Designing a minibinder against an ascovirus helicase domain

The target is the helicase ATP-binding domain of a putative ATP-dependent RNA helicase from Heliothis virescens ascovirus 3e.

Target sequence: TTPRSPIDGIIVIHGVGTGKTLTAILAMINNITAGHDQGMKRGLVLTPNRAVMNSFRNELNCYYRSRFSDRHLNDFEIDRYLSKTFFFNTITAFANTVSRTSDVVLHKEWNATFVVIDEAHDLSVQGVDYPKINGFLKLLTSRKVILLTATPMRNNLSDLVPLHNLLMKL

Starting binder, 69 residues: MDEQDMALYLGFLEEAAKDAQENKISKEEIKEALKKSRELLKEVEKKGYKKLVERVKEAIEVLEKKLKQ

Here is the predicted structure of the unmutated complex.
């Protein structure tokens, strides 16, 4: 995805254990560093659990610290920027927050966000979280979405429809 | 630093400028961000990264204006 693309989302089918976290983080960073007027303003990573969330957070921290610590920015400056630019939550906790927040506030707070959803195949269309996450994404008139999944089709091709619907703006 | 690293670093400075406009950082922090921005400007001008030059100059202008208030 690019800052000017009319296509604002992709599905990334990943193998177990290697590369997916860094790949998603790099995509997010590249889209944020294109500038606030031409790119995304922030990143949001939604994961199935806290352990996965911490893996994303740790990888992001390592990426930035390896490039700037002790040369240009101290640890406080890096932490401040990262906490204001990158947000992490579990899918369920975020879905609950969305359901209790007005559409106007959600749009104002989250427009221009690069969204990563890990293990997106776990968002069942019959589950309580799917309509909340889908509705949230539809509120954003400027956004990019990456869905990470190891198993996009469990039973048949119709399993792709819920994932595709998350990427559609309507 | 290559162009991508300079863009990442500029992101920090642009957030500092935004914080300054919102009165979220001290004058001392504004001075430090301005110093770093001027140093970055020299580097991006030397390497000819025109889009980054414009962004750095804009951040500098914001920071300088807040120091005069």
């Amino acid at each position: 995805t690019t800052p000017r693309s009319p296509i604002d989302g992709i599905i990334v089918i990943h193998g177990v254990g290697t590369g997916k976290t860094l790949t998603a983080i790099l995509a997010m960073i590249n889209n944020i560093t294109a500038g606030h007027d031409q790119g995304m303003k922030r990143g949001l990573v939604l994961t199935p659990n806290r352990a996965v969330m911490n893996s994303f957070r740790n990888e992001l921290n390592c990426y930035y610290r390896s490039r700037f610590s002790d040369r240009h920015l101290n640890d406080f400056e890096i932490d401040r920027y990262l906490s204001k630019t990158f947000f992490f939550n579990t899918i369920t906790a975020f879905a609950n927050t969305v359901s209790r927040t007005s559409d106007v506030v959600l749009h104002k707070e989250w427009n221009a966000t690069f969204v990563v959803i890990d293990e997106a195949h776990d968002l069942s269309v019959q589950g309580v979280d799917y309509p909340k996450i889908n509705g949230f994404l539809k509120l954003l008139t400027s956004r990019k979405v990456i869905l990470l999944t190891a198993t996009p089709m469990r039973n048949n091709l119709s399993d792709l429809v819920p994932l595709h619907n998350l990427l559609m703006k309507l | 630093m290559d162009e991508q690293d300079m863009a990442l670093y500029l992101g920090f400075l642009e957030e500092a400028a935004k914080d300054a406009q919102e009165n979220k950082i001290s004058k001392e922090e504004i001075k430090e961000a301005l110093k770093k921005s001027r140093e970055l400007l020299k580097e991006v001008e030397k390497k000819g990264y025109k889009k980054l030059v414009e962004r750095v100059k804009e951040a500098i202008e914001v920071l300088e204006k807040k120091l005069k208030q």

The target's site combines a largely hydrophobic helical surface (L26, I29, Y63, Y64, F68, I78, Y81) with polar and charged helical residues (N30, T33, R67, E77, R80, K84) and a loop carrying R71, H72 and L73. The binder meets it mainly through its first helix. All structures and binding effects described here come from prediction, not measurement.

Each candidate makes swaps in the binder and is compared with the parent sequence, the best design so far.

1. In the predictions, swapping M to Y at position 1 and Q to L at position 4 appears to compromise binding. In the parent, M1 rests against target H72 and Q4 hydrogen-bonds to target N30. Leucine's side chain cannot make that bond, but the candidate has no reliable bound structure, so the cause is uncertain.

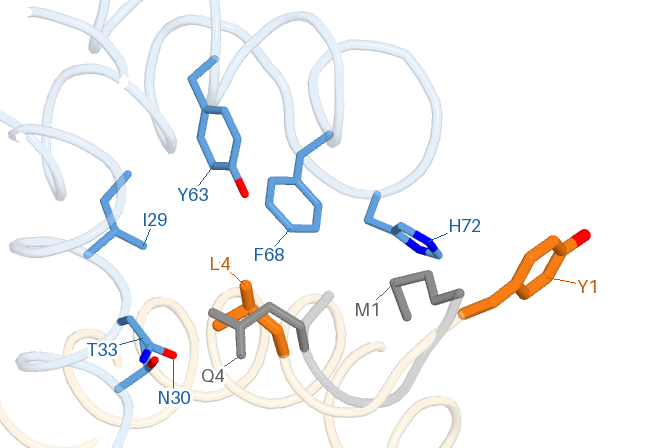
M to Y at position 1 and Q to L at position 4 near target N30, F68 and H72, with old side chains gray, new ones orange and target residues blue. These views use one predicted model apiece and draw its polar contacts as dashes; the description keeps to bonds found in a majority of the models.

2. With D to R at position 5 and E to N at position 15, the binder's predicted hold loosens greatly. The parent's D5 forms a salt bridge with target R67, and E15 lies against target Y81. An arginine facing R67 would turn attraction into repulsion, a plausible explanation, although the candidate cannot be placed with confidence.

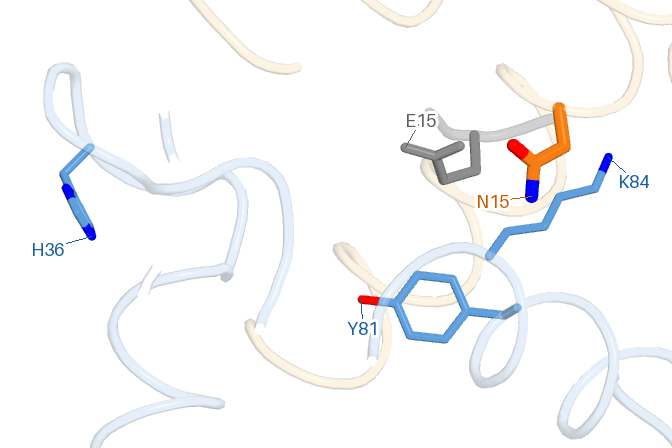
E to N at position 15, with target H36, Y81 and K84.

3. The computed effect of Q to T at position 4 and D to Y at position 19 is strongly negative. The parent's Q4 bonds to target N30, while D19 pairs with target R80 and K84. Tyrosine lacks the charge for those salt bridges, and threonine is shorter than glutamine. No trustworthy complex emerges to show which matters.

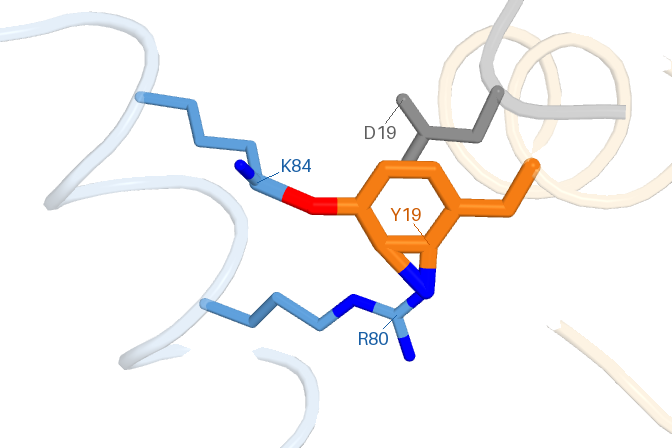
D to Y at position 19, with target R80 and K84.

4. The candidate with Q to F at position 4 and L to M at position 8 is predicted to bind more strongly than the parent. F4 trades the hydrogen bond to target N30 for packing against N30 and I29. M8 keeps leucine's contacts with target T33, Y64 and F68, and also reaches I29, Y63 and R67. The ring and the long, flexible methionine probably cover this hydrophobic patch more fully, though their contributions cannot be separated. Both swaps carry forward.

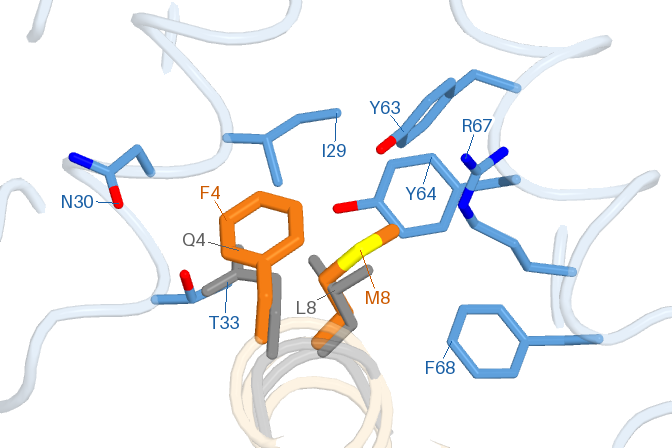
Q to F at position 4 and L to M at position 8, with target I29, N30, Y63, Y64 and F68.

5. The binder is changed by F to I at position 12 and Q to E at position 21, with essentially no net effect on predicted binding. Like phenylalanine, I12 touches target Y64, F68 and Y81, but it gives up L73 and I78 and gains E77. A smaller hydrophobic side chain seems to be tolerated. Position 21 has no lasting contact either way, and the parent stays.

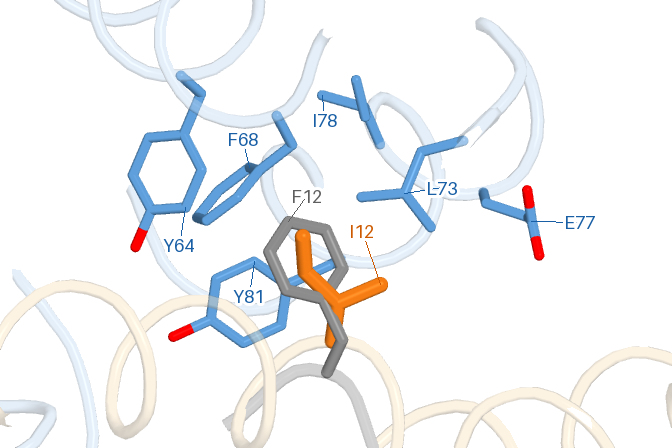
F to I at position 12, with target Y64, F68, L73, E77, I78 and Y81.

6. Swapping D to S at position 2, F to I at position 12, A to S at position 33 and V to T at position 56 appears to improve modelled binding. This time I12 retains target L73, while again exchanging I78 for E77. Binder S33 now grazes target E77; positions 2 and 56 have no stable contact. Elsewhere, M1 gains target F68 and R71, and F4 gains L26, while M8 loses R67 and Y9 loses H72. The fit shifts, but no single swap can take the credit. All four enter the parent sequence.

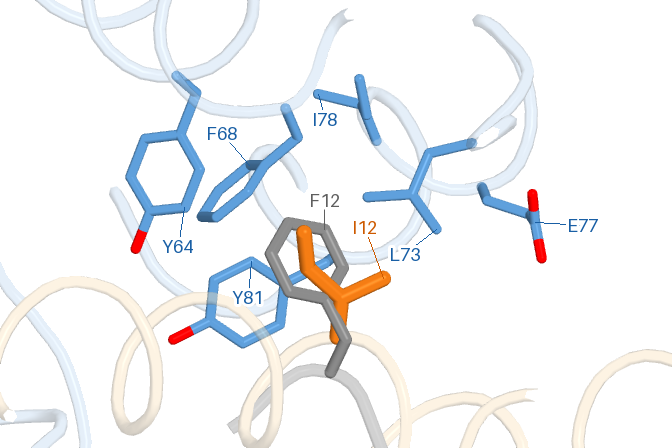
F to I at position 12, among target Y64, F68, L73, E77, I78 and Y81.

7. K to E at position 35 with A to V at position 59 appears neutral in the predictions. Neither position engages the target before or after, which probably explains why even a charge reversal matters little. The parent is unchanged.

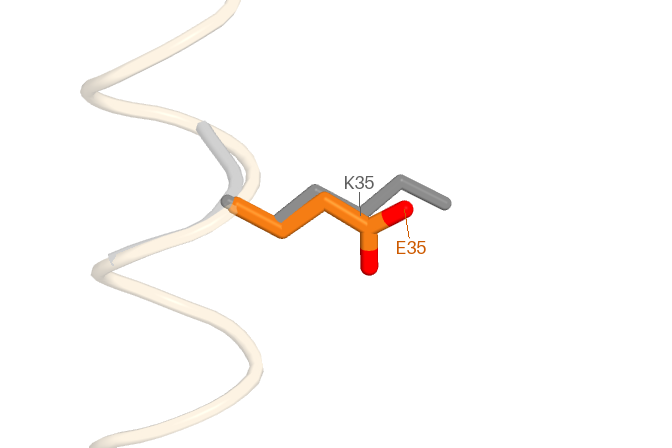
K to E at position 35, with no target residue near enough to draw.

8. Given M to R at position 1, D to N at position 5, Y to M at position 9 and R to N at position 55, the predicted grip weakens sharply. In the parent, M1 and Y9 lie against target F68 and R71, D5 pairs with target R67, and R55 hydrogen-bonds to the backbone of target T33. The swaps remove an aromatic ring and an acid and add positive charge near R71. Any could contribute, and the candidate's placement is too uncertain to tell.

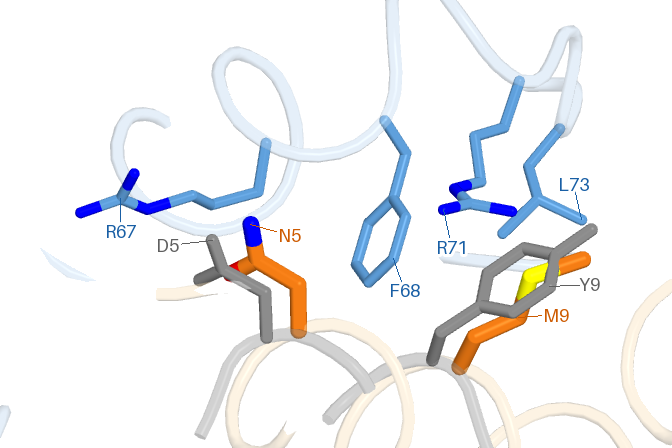
D to N at position 5 and Y to M at position 9, with target R67, F68, R71 and L73.

9. The computed effect of Q to E at position 21 and Y to F at position 49 is neutral. Neither site makes steady contact with the target. Binder A7 loses its contact with target T33, apparently at little cost, and the parent stays.

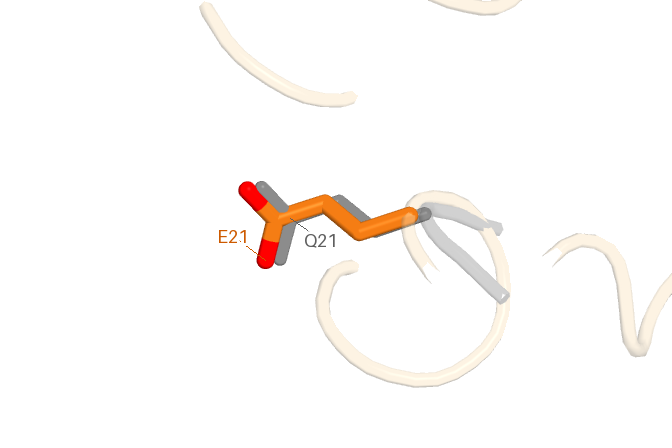
Q to E at position 21, with no target residue within drawing range.

10. The candidate with Q to E at position 21 and E to K at position 22 is expected to bind more strongly than the parent. Neither residue has a lasting target contact, so the contacts do not explain the gain. E21 appeared in neutral candidates 5 and 9, which hints at K22 or the pairing, but K22 is never tested alone. Both swaps are kept.

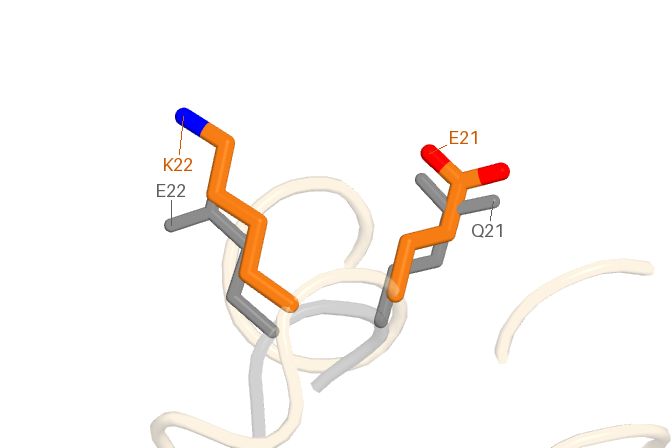
Q to E at position 21 and E to K at position 22, with no target residue close enough to show.

11. The binder is changed by Y to R at position 9 and G to E at position 11, and predicted binding is impaired. R9 keeps target F68 and hydrogen-bonds to H72, but loses tyrosine's packing with R71 and L73. Where glycine only brushed target Y81, E11 hydrogen-bonds to both Y81 and T33. Meanwhile, F4 loses target L26 and Y63. The new hydrogen bonds may not repay the lost packing, since polar groups must shed water to form them.

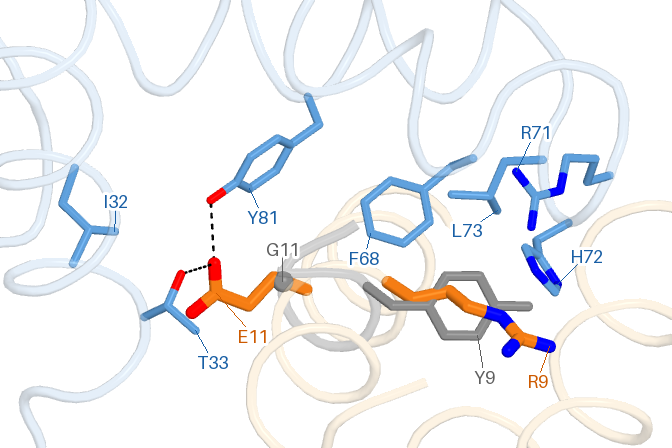
Y to R at position 9 and G to E at position 11, with target T33, F68, R71, H72, L73 and Y81.

12. K to E at position 35 with Y to F at position 49 appears to leave modelled binding about the same. Both residues remain without steady target contacts, as in candidates 7 and 9. Neither swap is adopted.

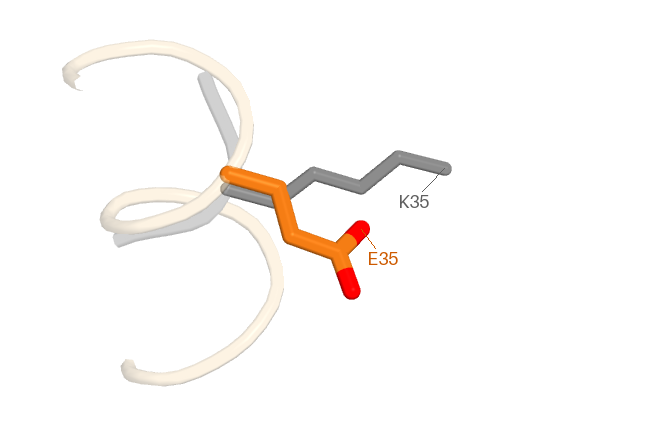
K to E at position 35, with no target residue nearby to draw.

13. In the predictions, I to Y at position 12 with E to Q at position 15 appears to compromise binding severely. The parent's I12 nestles among target Y64, F68, L73 and Y81, and E15 now forms a salt bridge with target K84. Phenylalanine fitted at position 12, so tyrosine's hydroxyl is a likelier problem than its ring, while glutamine forfeits the charge pair. Both are inferences, as no dependable bound structure results.

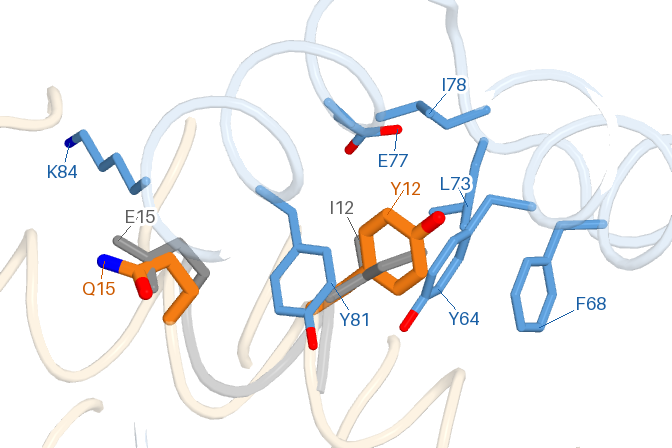
I to Y at position 12 and E to Q at position 15, with target Y64, F68, L73, Y81 and K84.

14. With K to H at position 36 and E to G at position 43, the computed hold loosens greatly. The parent's K36 lies along target H72 and L73, hydrogen-bonds to the H72 backbone and forms a salt bridge with E77. Histidine keeps only the H72 packing. G43 loses glutamate's salt bridge to target R71, and binder E32 ends up near the like-charged target E77. The second helix thus loses charge pairs that probably anchor it.

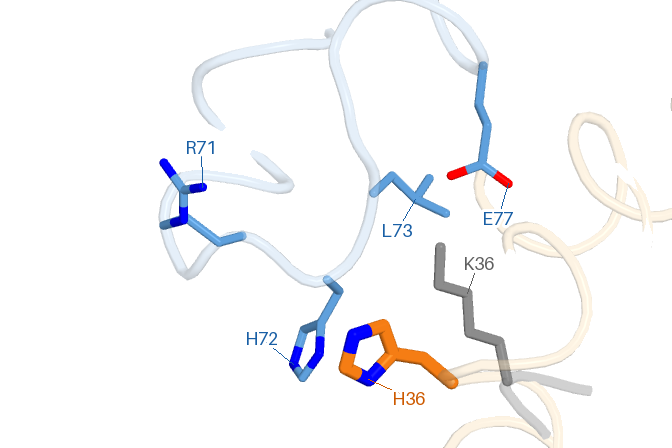
K to H at position 36, with target R71, H72, L73 and E77.

15. The predicted effect of D to W at position 5, A to I at position 7, M to I at position 8 and A to Q at position 16 is strongly negative. In the parent, D5 pairs with target R67, M8 fills the patch around target Y63 and Y64, and A7 and A16 sit close to target T33 and R80, respectively. Crowding, shorter reach at position 8 and the missing acid are all possible causes; the candidate's own position on the target is unresolved.

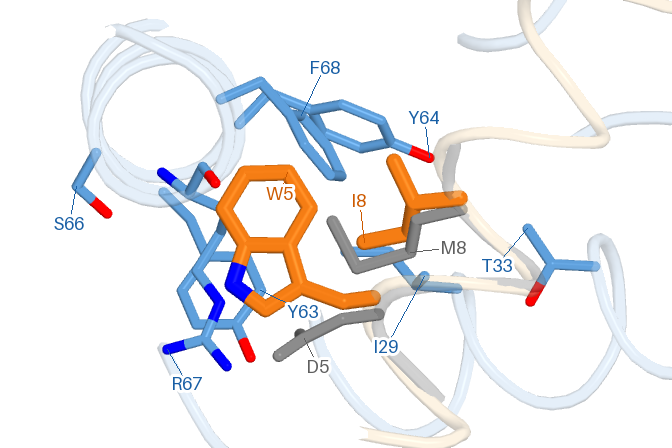
D to W at position 5 and M to I at position 8, laid onto the parent's pose, with target I29, Y63, Y64, R67 and F68.

16. The candidate with M to L at position 8 and K to Y at position 36 is predicted to bind far less strongly than the parent. It has no confidently modelled complex. Leucine may sacrifice methionine's reach to target I29 and Y63, but it was accommodated in the starting design. That casts more suspicion on tyrosine, which cannot replace lysine's salt bridge to target E77.

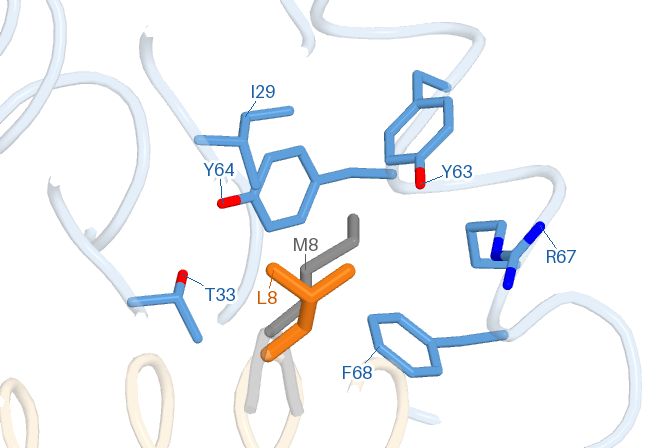
M to L at position 8, with target I29, T33, Y63, Y64, R67 and F68.

17. The binder is changed by K to V at position 36 and E to K at position 43, and a large impairment is predicted. Short, uncharged V36 only skims target H72, losing the backbone hydrogen bond and the salt bridge to E77. K43 puts positive charge beside target R71, where glutamate was attracted. As in candidate 14, both charge pairs go together, so their separate worth is unknown.

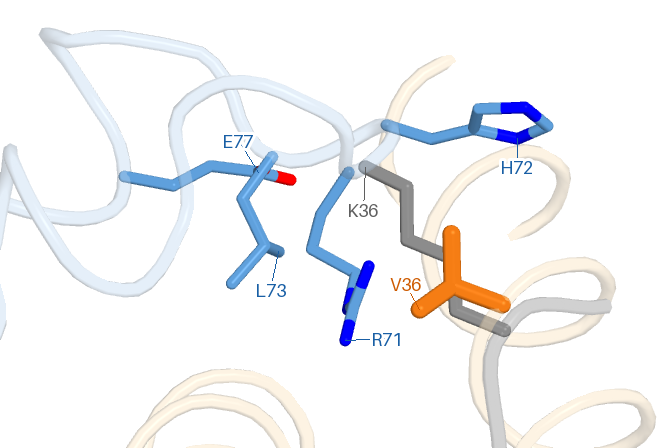
K to V at position 36, with target R71, H72, L73 and E77.

The best design is candidate 10, which accumulates the swaps of candidates 4, 6 and 10. It is predicted to bind far better than the starting design, with a confidently modelled interface.

Final binder: MSEFDMAMYLGILEEAAKDAEKNKISKEEIKESLKKSRELLKEVEKKGYKKLVERTKEAIEVLEKKLKQ

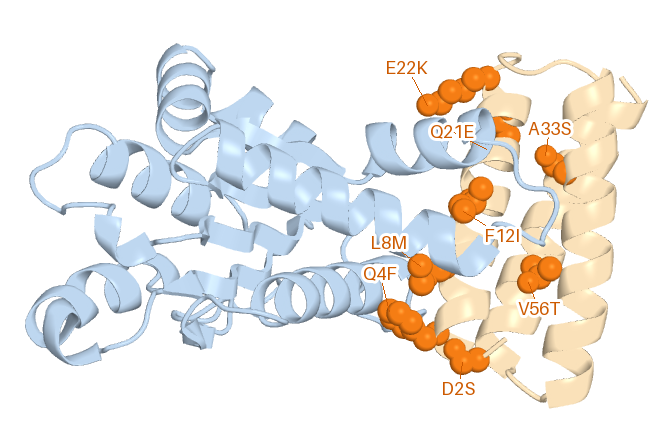
The final complex, with the target pale blue, the binder pale orange and side chains that differ from the start as orange spheres.

For this target, the predictions favor a hydrophobic stripe along the binder's first helix. It has an aromatic F4 against target L26, I29, N30 and Y63, a flexible M8 against target I29, Y63, Y64 and F68, and Y9 against target F68, R71 and L73. Position 12 takes a nonpolar residue, I or F, between target Y64, F68 and Y81. Binder M1 and A7 extend the packing at the edges.

Around this stripe, the predictions favor complementary charges: binder D5 for target R67, E15 for K84, D19 for R80 and K84, and E43 for R71. Binder position 36 suits a long, positive lysine that reaches both target E77 and the H72 backbone, while binder R55 bonds to the backbone of target T33.

They argue against removing or reversing those charges, or trading the stripe's packing for polar contacts. Binder positions 35, 49 and 59 tolerate the swaps tried. Because swaps always come in groups, these preferences are firmer as an overall pattern than for any single residue.